User: A tryptophan sits on a strand of my target, a YolD-like family protein from Paenibacillus. How does a nanobody engage that site?
Target: MLTPTAKANIEHMAEWDQVTVGGYVVGENIRFEVNRTDKIFTVKMFDRLVLLNEDSFLTAAEVIKYIDRS
Starting nanobody: QVQLQESGGGVVGPGGSLRLACAFSGREFSIIRMAWFRQTPGEERDFVAAINGRGGSTSYGDFVEGRFTITRDNAKNTVNLQMNFLKPEDTADYYCAAQIQTGEYRLKPYWGQGTQVTVSS

Modelled complex:
């Protein structure tokens, strides 16, 4: 679930930043790694150590929308 | 404390090759994601190549077109960029970067000083 802090971190990502969302507590298996590279956001969705999905977006708003609906 | 030192830049003719090196000082190099970026005056930095820690998976900018290879040597704490078939448009300042944890859920790039590559036509 996206917190206000996580949204702000994503919105303020600079080139080659990484932000992690989710997986904050034991039992929270789903987490997202957001990387900003070459002005594109790549979002990886993990269940623990297993990569479930990887998608790319042009804007932070799209990233937030993707994570919020997952 | 993280420090990065690039080397291997120089002047080469079109079609030539250069091998850049980046020496990393700091803890836990083997799990740190490393990259090369390049920049010409007045432009934003362009992504060249990245290499993950652990399994060492790589990614490249579209303009590389198979001409460059990024590798890492975890025993020496170094990352290399092998640059082949160089073109005049590859002329730039090349920066090594390390993705360093700066908060519980954030990594940010720590940049080297750069090494100049000049491809004269």
């Amino acid at each position: 679930m996206l917190t206000p802090t996580a949204k702000a971190n994503i919105e303020h990502m600079a080139e080659w930043d990484q932000v992690t969302v989710g997986g904050y507590v034991v039992g929270e298996n789903i987490r997202f790694e957001v990387n900003r590279t070459d002005k594109i956001f790549t979002v990886k969705m993990f269940d623990r150590l297993v990569l479930l999905n990887e998608d790319s977006f042009l804007t932070a708003a799209e990233v937030i929308k993707y994570i919020d609906r997952s | 404390q993280v420090q990065l030192q690039e080397s291997g830049g120089g002047v080469v003719g079109p079609g030539g090759s250069l091998r850049l090196a980046c020496a990393f000082s700091g803890r836990e190099f083997s799990i740190i994601r490393m990259a090369w970026f390049r920049q010409t005056p007045g432009e934003e930095r362009d992504f060249v190549a990245a290499i993950n820690g652990r399994g060492g998976s790589t990614s490249y900018g579209d303009f590389v077109e198979g001409r460059f290879t990024i590798t890492r040597d975890n025993a020496k704490n170094t990352v290399n960029l092998q640059m082949n078939f160089l073109k005049p448009e590859d002329t730039a300042d090349y920066y090594c970067a390390a993705q360093i944890q700066t908060g519980e859920y954030r990594l940010k790039p720590y940049w080297g000083q750069g090494t100049q590559v000049t491809v004269s036509s």

Model: The target's Trp16 is surrounded by the nanobody's Arg33, Ala35, Phe37, Ala97, Gln99 and Pro109, while CDR3 pairs with the target strand at Gln18 and Thr20. Numbering is sequential along each chain. All structures, and all gains or losses in binding, are computed rather than measured.

User: What does P109N do? This CDR3 proline lies against the target's Trp16.

Model: Predicted affinity is much lower, and no reliable complex emerges. Polar asparagine may be a poor partner for the indole ring.

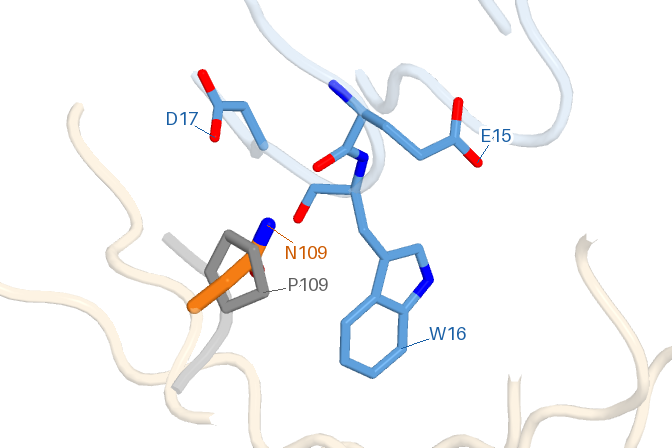
P109N overlaid on the parent's pose near Trp16 and Asp17, with old side chains gray, new ones orange and target residues blue. Throughout, dashed lines are the polar contacts of just the one model drawn; the text follows the consensus of the predictions, so the two can differ.

User: And L107G? Leu107 rests on the target's Gln18, and their backbones hydrogen-bond.

Model: The design ranks far lower. Its placement is uncertain, perhaps because glycine removes the packing and loosens the paired backbone.

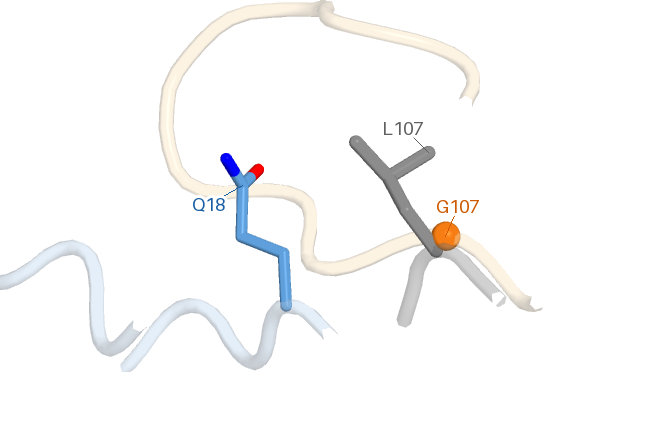
L107G overlaid on the parent's pose beside Gln18.

User: What about L107F at that same Gln18 contact?

Model: Predicted affinity is about unchanged. Phenylalanine keeps both interactions, suggesting room for a ring.

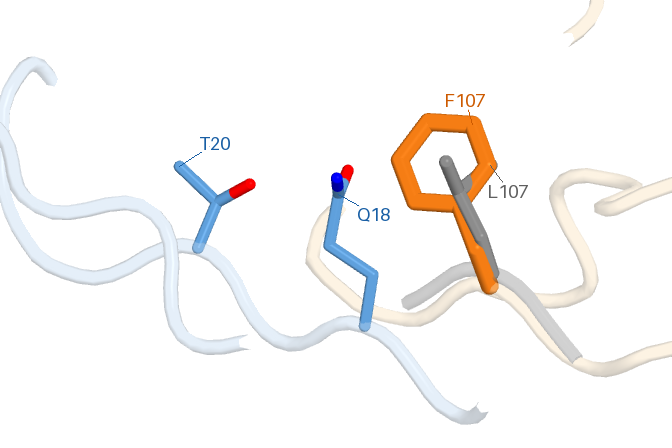
L107F with Gln18 and Thr20.

User: How do R33E and Q99R fare together? Both original residues touch Trp16. Arg33 in CDR1 also hydrogen-bonds to the target's Asn35, and Gln99 in CDR3 to the Trp16 backbone.

Model: This is expected to be a stronger binder, and it becomes the parent sequence. Both still contact Trp16. Arg99 takes over the Asn35 bond and reaches the backbones of Trp16 and Asp17, while framework Phe47 gains a backbone bond to the target's Asp38. Arginine's reach may help, but neither mutation can be credited alone.

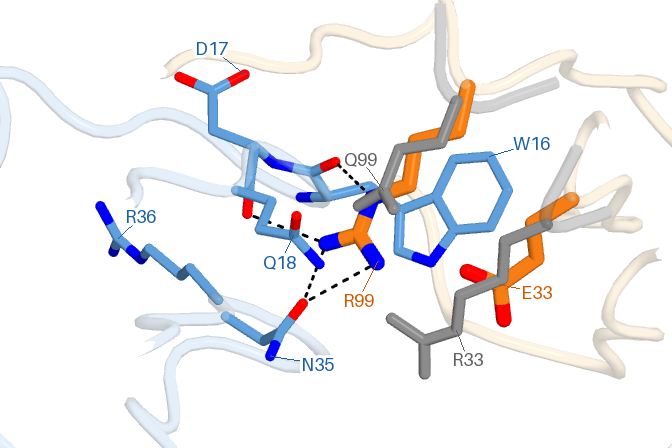
R33E and Q99R with Trp16, Asp17 and Asn35.

User: What of A35V with R99L? Ala35 in CDR1 touches Trp16, and Arg99 makes those hydrogen bonds.

Model: By the model, this design is far less likely to bind. No dependable pose appears. Leucine's side chain cannot hydrogen-bond and valine may crowd Trp16, so either could be responsible.

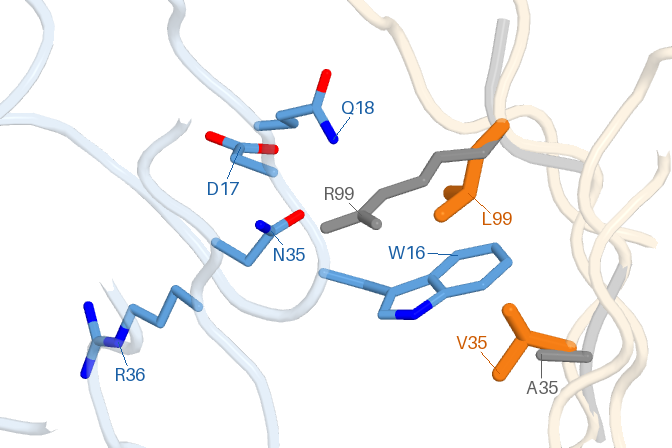
A35V and R99L overlaid on the parent's pose near Trp16 and Asn35.

User: Suppose P109A replaces the proline against Trp16?

Model: It ranks about level, so proline stays. Alanine still meets Trp16 and adds a backbone bond to Asp17, and the nanobody's Trp111 reaches Glu15. Arg99 loses its Asp17 bond and Arg106 its Asn9 contact. A compact nonpolar residue seems sufficient.

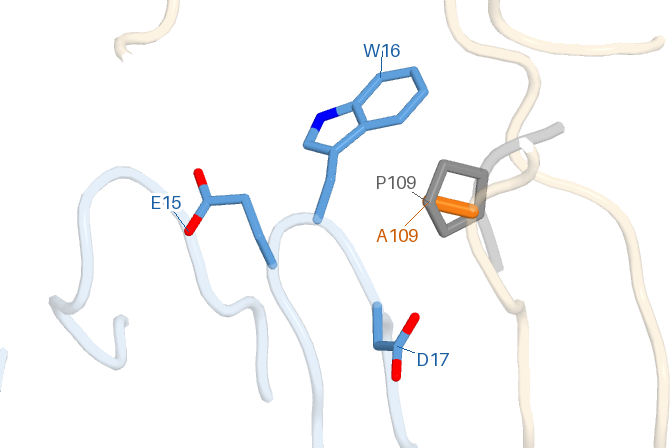
P109A with Glu15, Trp16 and Asp17.

User: And E33V with Y105M? Glu33 touches Trp16. Tyr105 in CDR3 lies against the target's Thr20 and Tyr24, pairing backbones with Thr20.

Model: The pair is expected to hurt greatly. The complex is too uncertain to read, though losing a negative charge near Arg99 is one possible cause.

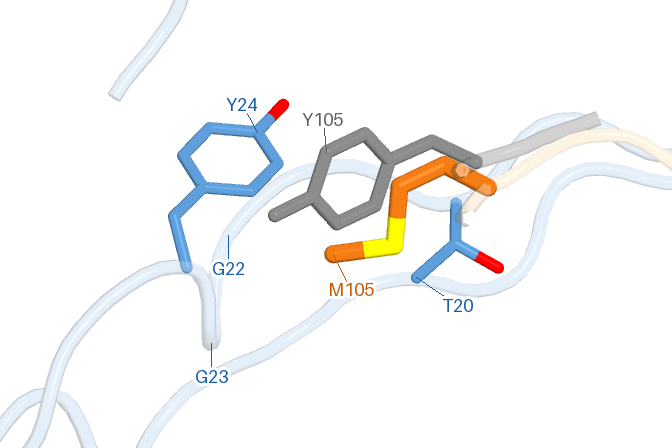
Y105M, one of the two mutations, with Thr20 and Tyr24.

User: What does R99G do to the residue linking Trp16, Asp17 and Asn35?

Model: Predicted affinity is far lower, with no trustworthy pose. Glycine removes both the packing and the hydrogen-bonding group, which probably anchor CDR3.

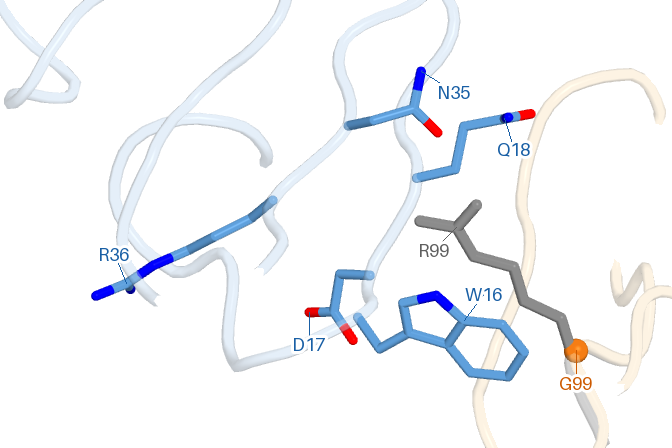
R99G overlaid on the parent's pose near Trp16, Asp17 and Asn35.

User: How about E33L alone, where glutamate meets Trp16?

Model: A much weaker binder is expected. Leucine still touches Trp16, and Arg106 gains contacts with Asn9 and Val19, but framework Glu44 loses its salt bridge to the target's Lys39. Glutamate may matter for balancing Arg99's charge, beyond simple packing.

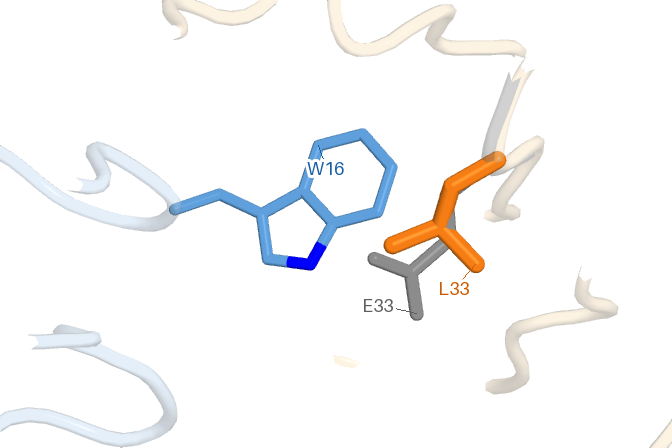
E33L beside Trp16.

User: And Y105K with R106S? Tyr105 contacts Thr20 and Tyr24, and Arg106 touches the target's helical Asn9.

Model: This design ranks far lower. Lys105 keeps the backbone bond and Tyr24 contact but no longer packs against Thr20, and Ser106 still meets Asn9. The Glu44–Lys39, Phe47–Asp38 and Arg99–Asp17 links disappear, suggesting a wider shift that cannot be assigned to either mutation.

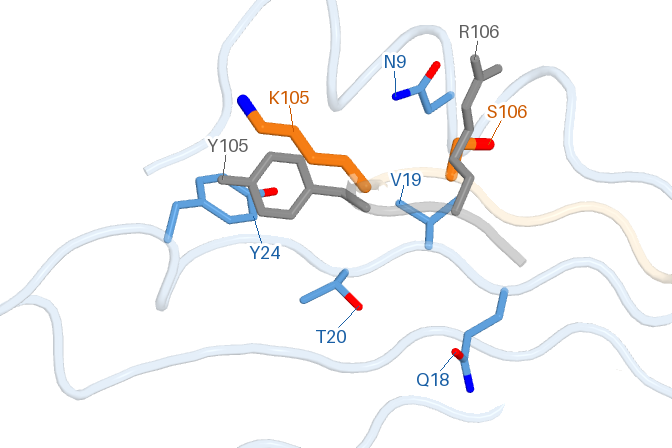
Y105K and R106S with Asn9, Thr20 and Tyr24.

User: What happens with Y105G, removing the ring that meets Thr20 and Tyr24?

Model: Predicted affinity is higher, and this becomes the parent sequence. Only the backbone bond to Thr20 remains. Glycine may let the loop pair with the strand under less strain.

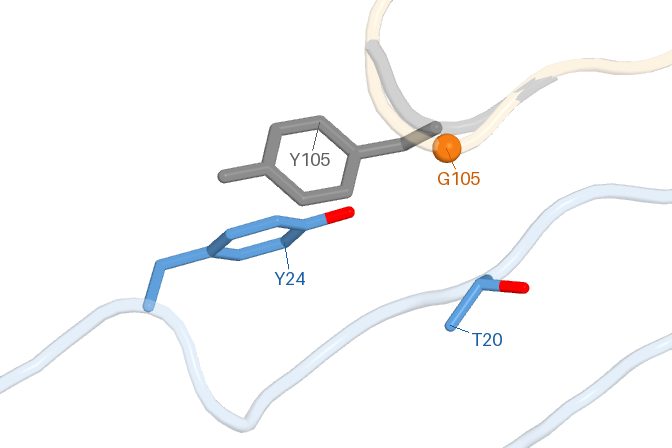
Y105G with Thr20 and Tyr24.

User: And R106L, at the arginine touching Asn9?

Model: It is expected to help, and joins the parent sequence. Leucine only grazes Asn9, Gln18 and Val19, and Arg99 loses its Asp17 bond. These contacts do not explain the gain.

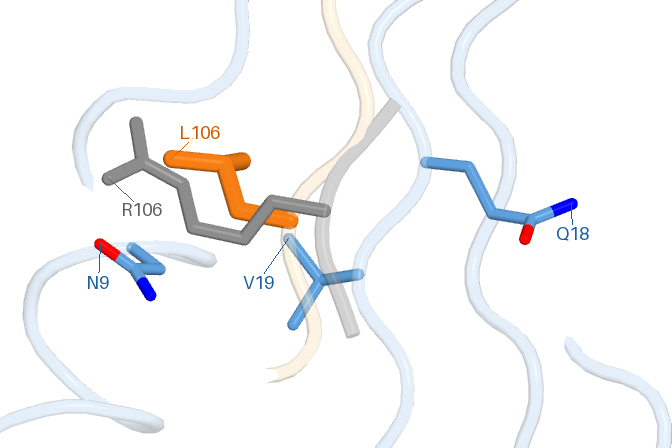
R106L with Asn9, Gln18 and Val19.

User: What does A35G do to the alanine against Trp16?

Model: The design is about as likely to bind, by the model, and alanine stays. Glycine merely brushes Trp16, so the methyl group seems to contribute little.

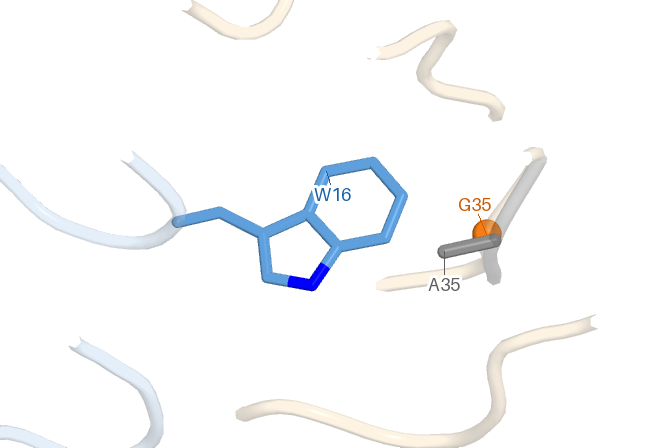
A35G beside Trp16.

User: How about G105V, where glycine pairs with the Thr20 backbone?

Model: It ranks lower. The backbone bond survives, and Phe47 and Pro109 gain packing against Asp38 and Asp17 respectively. Valine adds no contact itself and may restrict a backbone shape that glycine allows.

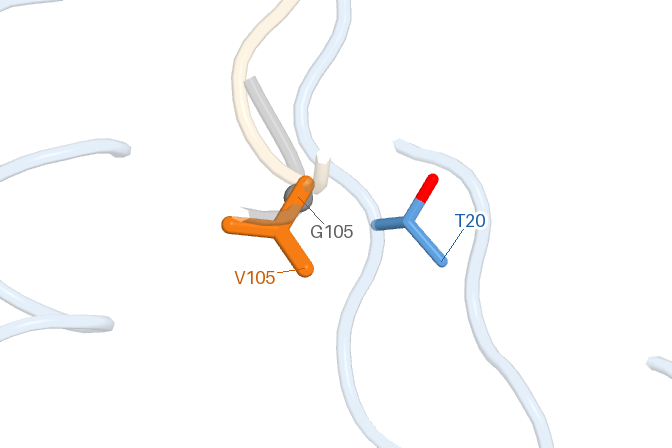
G105V beside Thr20.

User: And L107Y, at the leucine lying on Gln18?

Model: Predicted affinity holds about steady, so leucine stays. Tyrosine preserves the packing and backbone bond, as phenylalanine does, and Leu106 settles against Asn9.

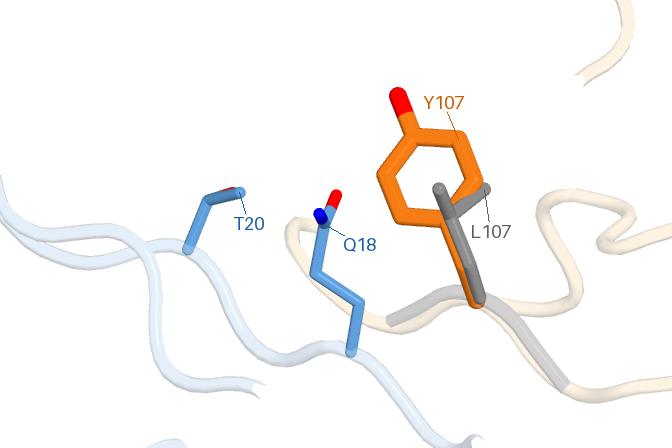
L107Y with Gln18 and Thr20.

User: What about L107I at that Gln18 contact?

Model: This is expected to be a much weaker binder. Both Gln18 interactions persist and Leu106 meets Asp17, but Phe47 loses its bond to Asp38, and the nanobody's Asp46 no longer sits near that like charge. Isoleucine branches closer to the backbone than leucine or the aromatics, which may shift the fit.

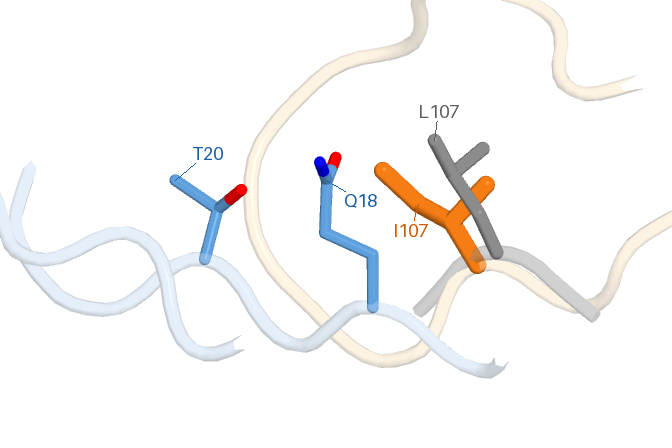
L107I with Gln18 and Thr20.

User: How does P109H fare in place of the proline on Trp16?

Model: Binding is far less likely, by the model. No convincing complex forms. Like asparagine, histidine may be too large or polar for a spot that accepts proline and alanine.

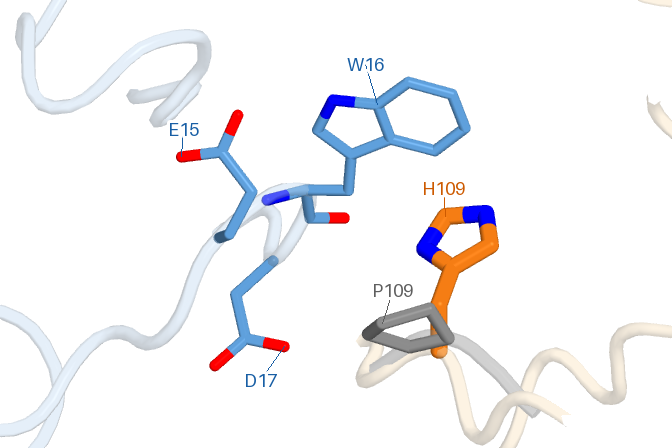
P109H overlaid on the parent's pose near Glu15, Trp16 and Asp17.

User: And K108S? This CDR3 lysine forms a salt bridge with the target's Asp17.

Model: It is expected to hurt badly. Serine hydrogen-bonds to Asp17, but a neutral contact apparently cannot replace the charge pair.

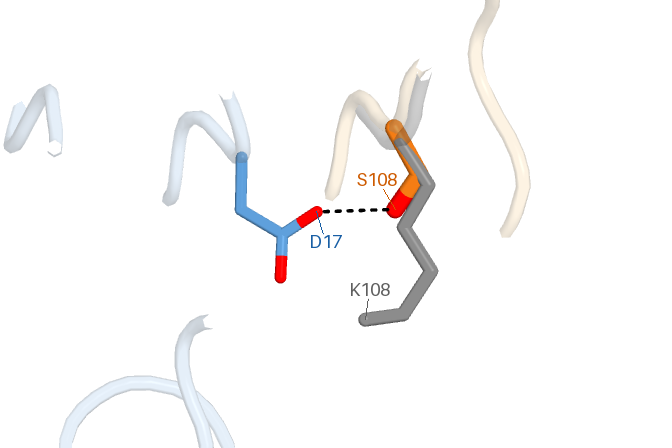
K108S beside Asp17.

User: Which design is best overall?

Model: The one carrying R33E, Q99R, Y105G and R106L. Its predicted affinity is far higher than the starting nanobody's, and its interface is modelled with confidence.
Final sequence: QVQLQESGGGVVGPGGSLRLACAFSGREFSIIEMAWFRQTPGEERDFVAAINGRGGSTSYGDFVEGRFTITRDNAKNTVNLQMNFLKPEDTADYYCAARIQTGEGLLKPYWGQGTQVTVSS

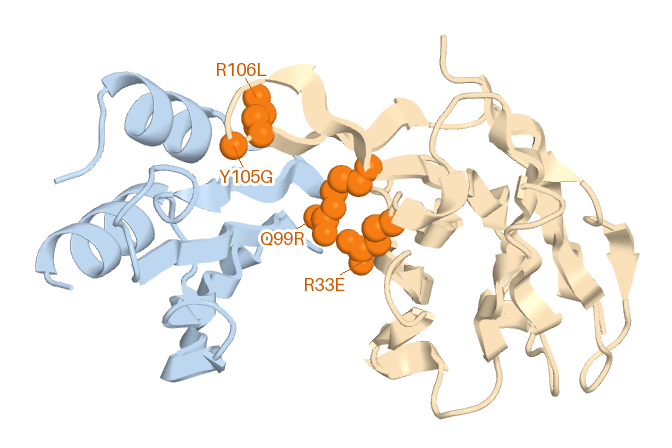
The final complex, with the target pale blue, the nanobody pale orange and the mutated side chains as orange spheres.

User: What does this target want from a binder?

Model: The predictions favor enclosing Trp16 with the nanobody's Glu33, Phe37, Ala97 and Arg99, plus a small residue at 35 and proline or alanine at 109. Arg99 also hydrogen-bonds to the Trp16 backbone and Asn35.

Along the strand, they favor glycine at 105 pairing with Thr20, leucine at 106, leucine or an aromatic at 107 against Gln18, and positively charged Lys108 facing Asp17. Framework Glu44 and Phe47 contact Lys39 and Asp38, though neither is mutated here.

The models argue against leucine at 33, removing Arg99's side chain, valine at 105, glycine or isoleucine at 107, serine at 108, and larger polar residues at 109.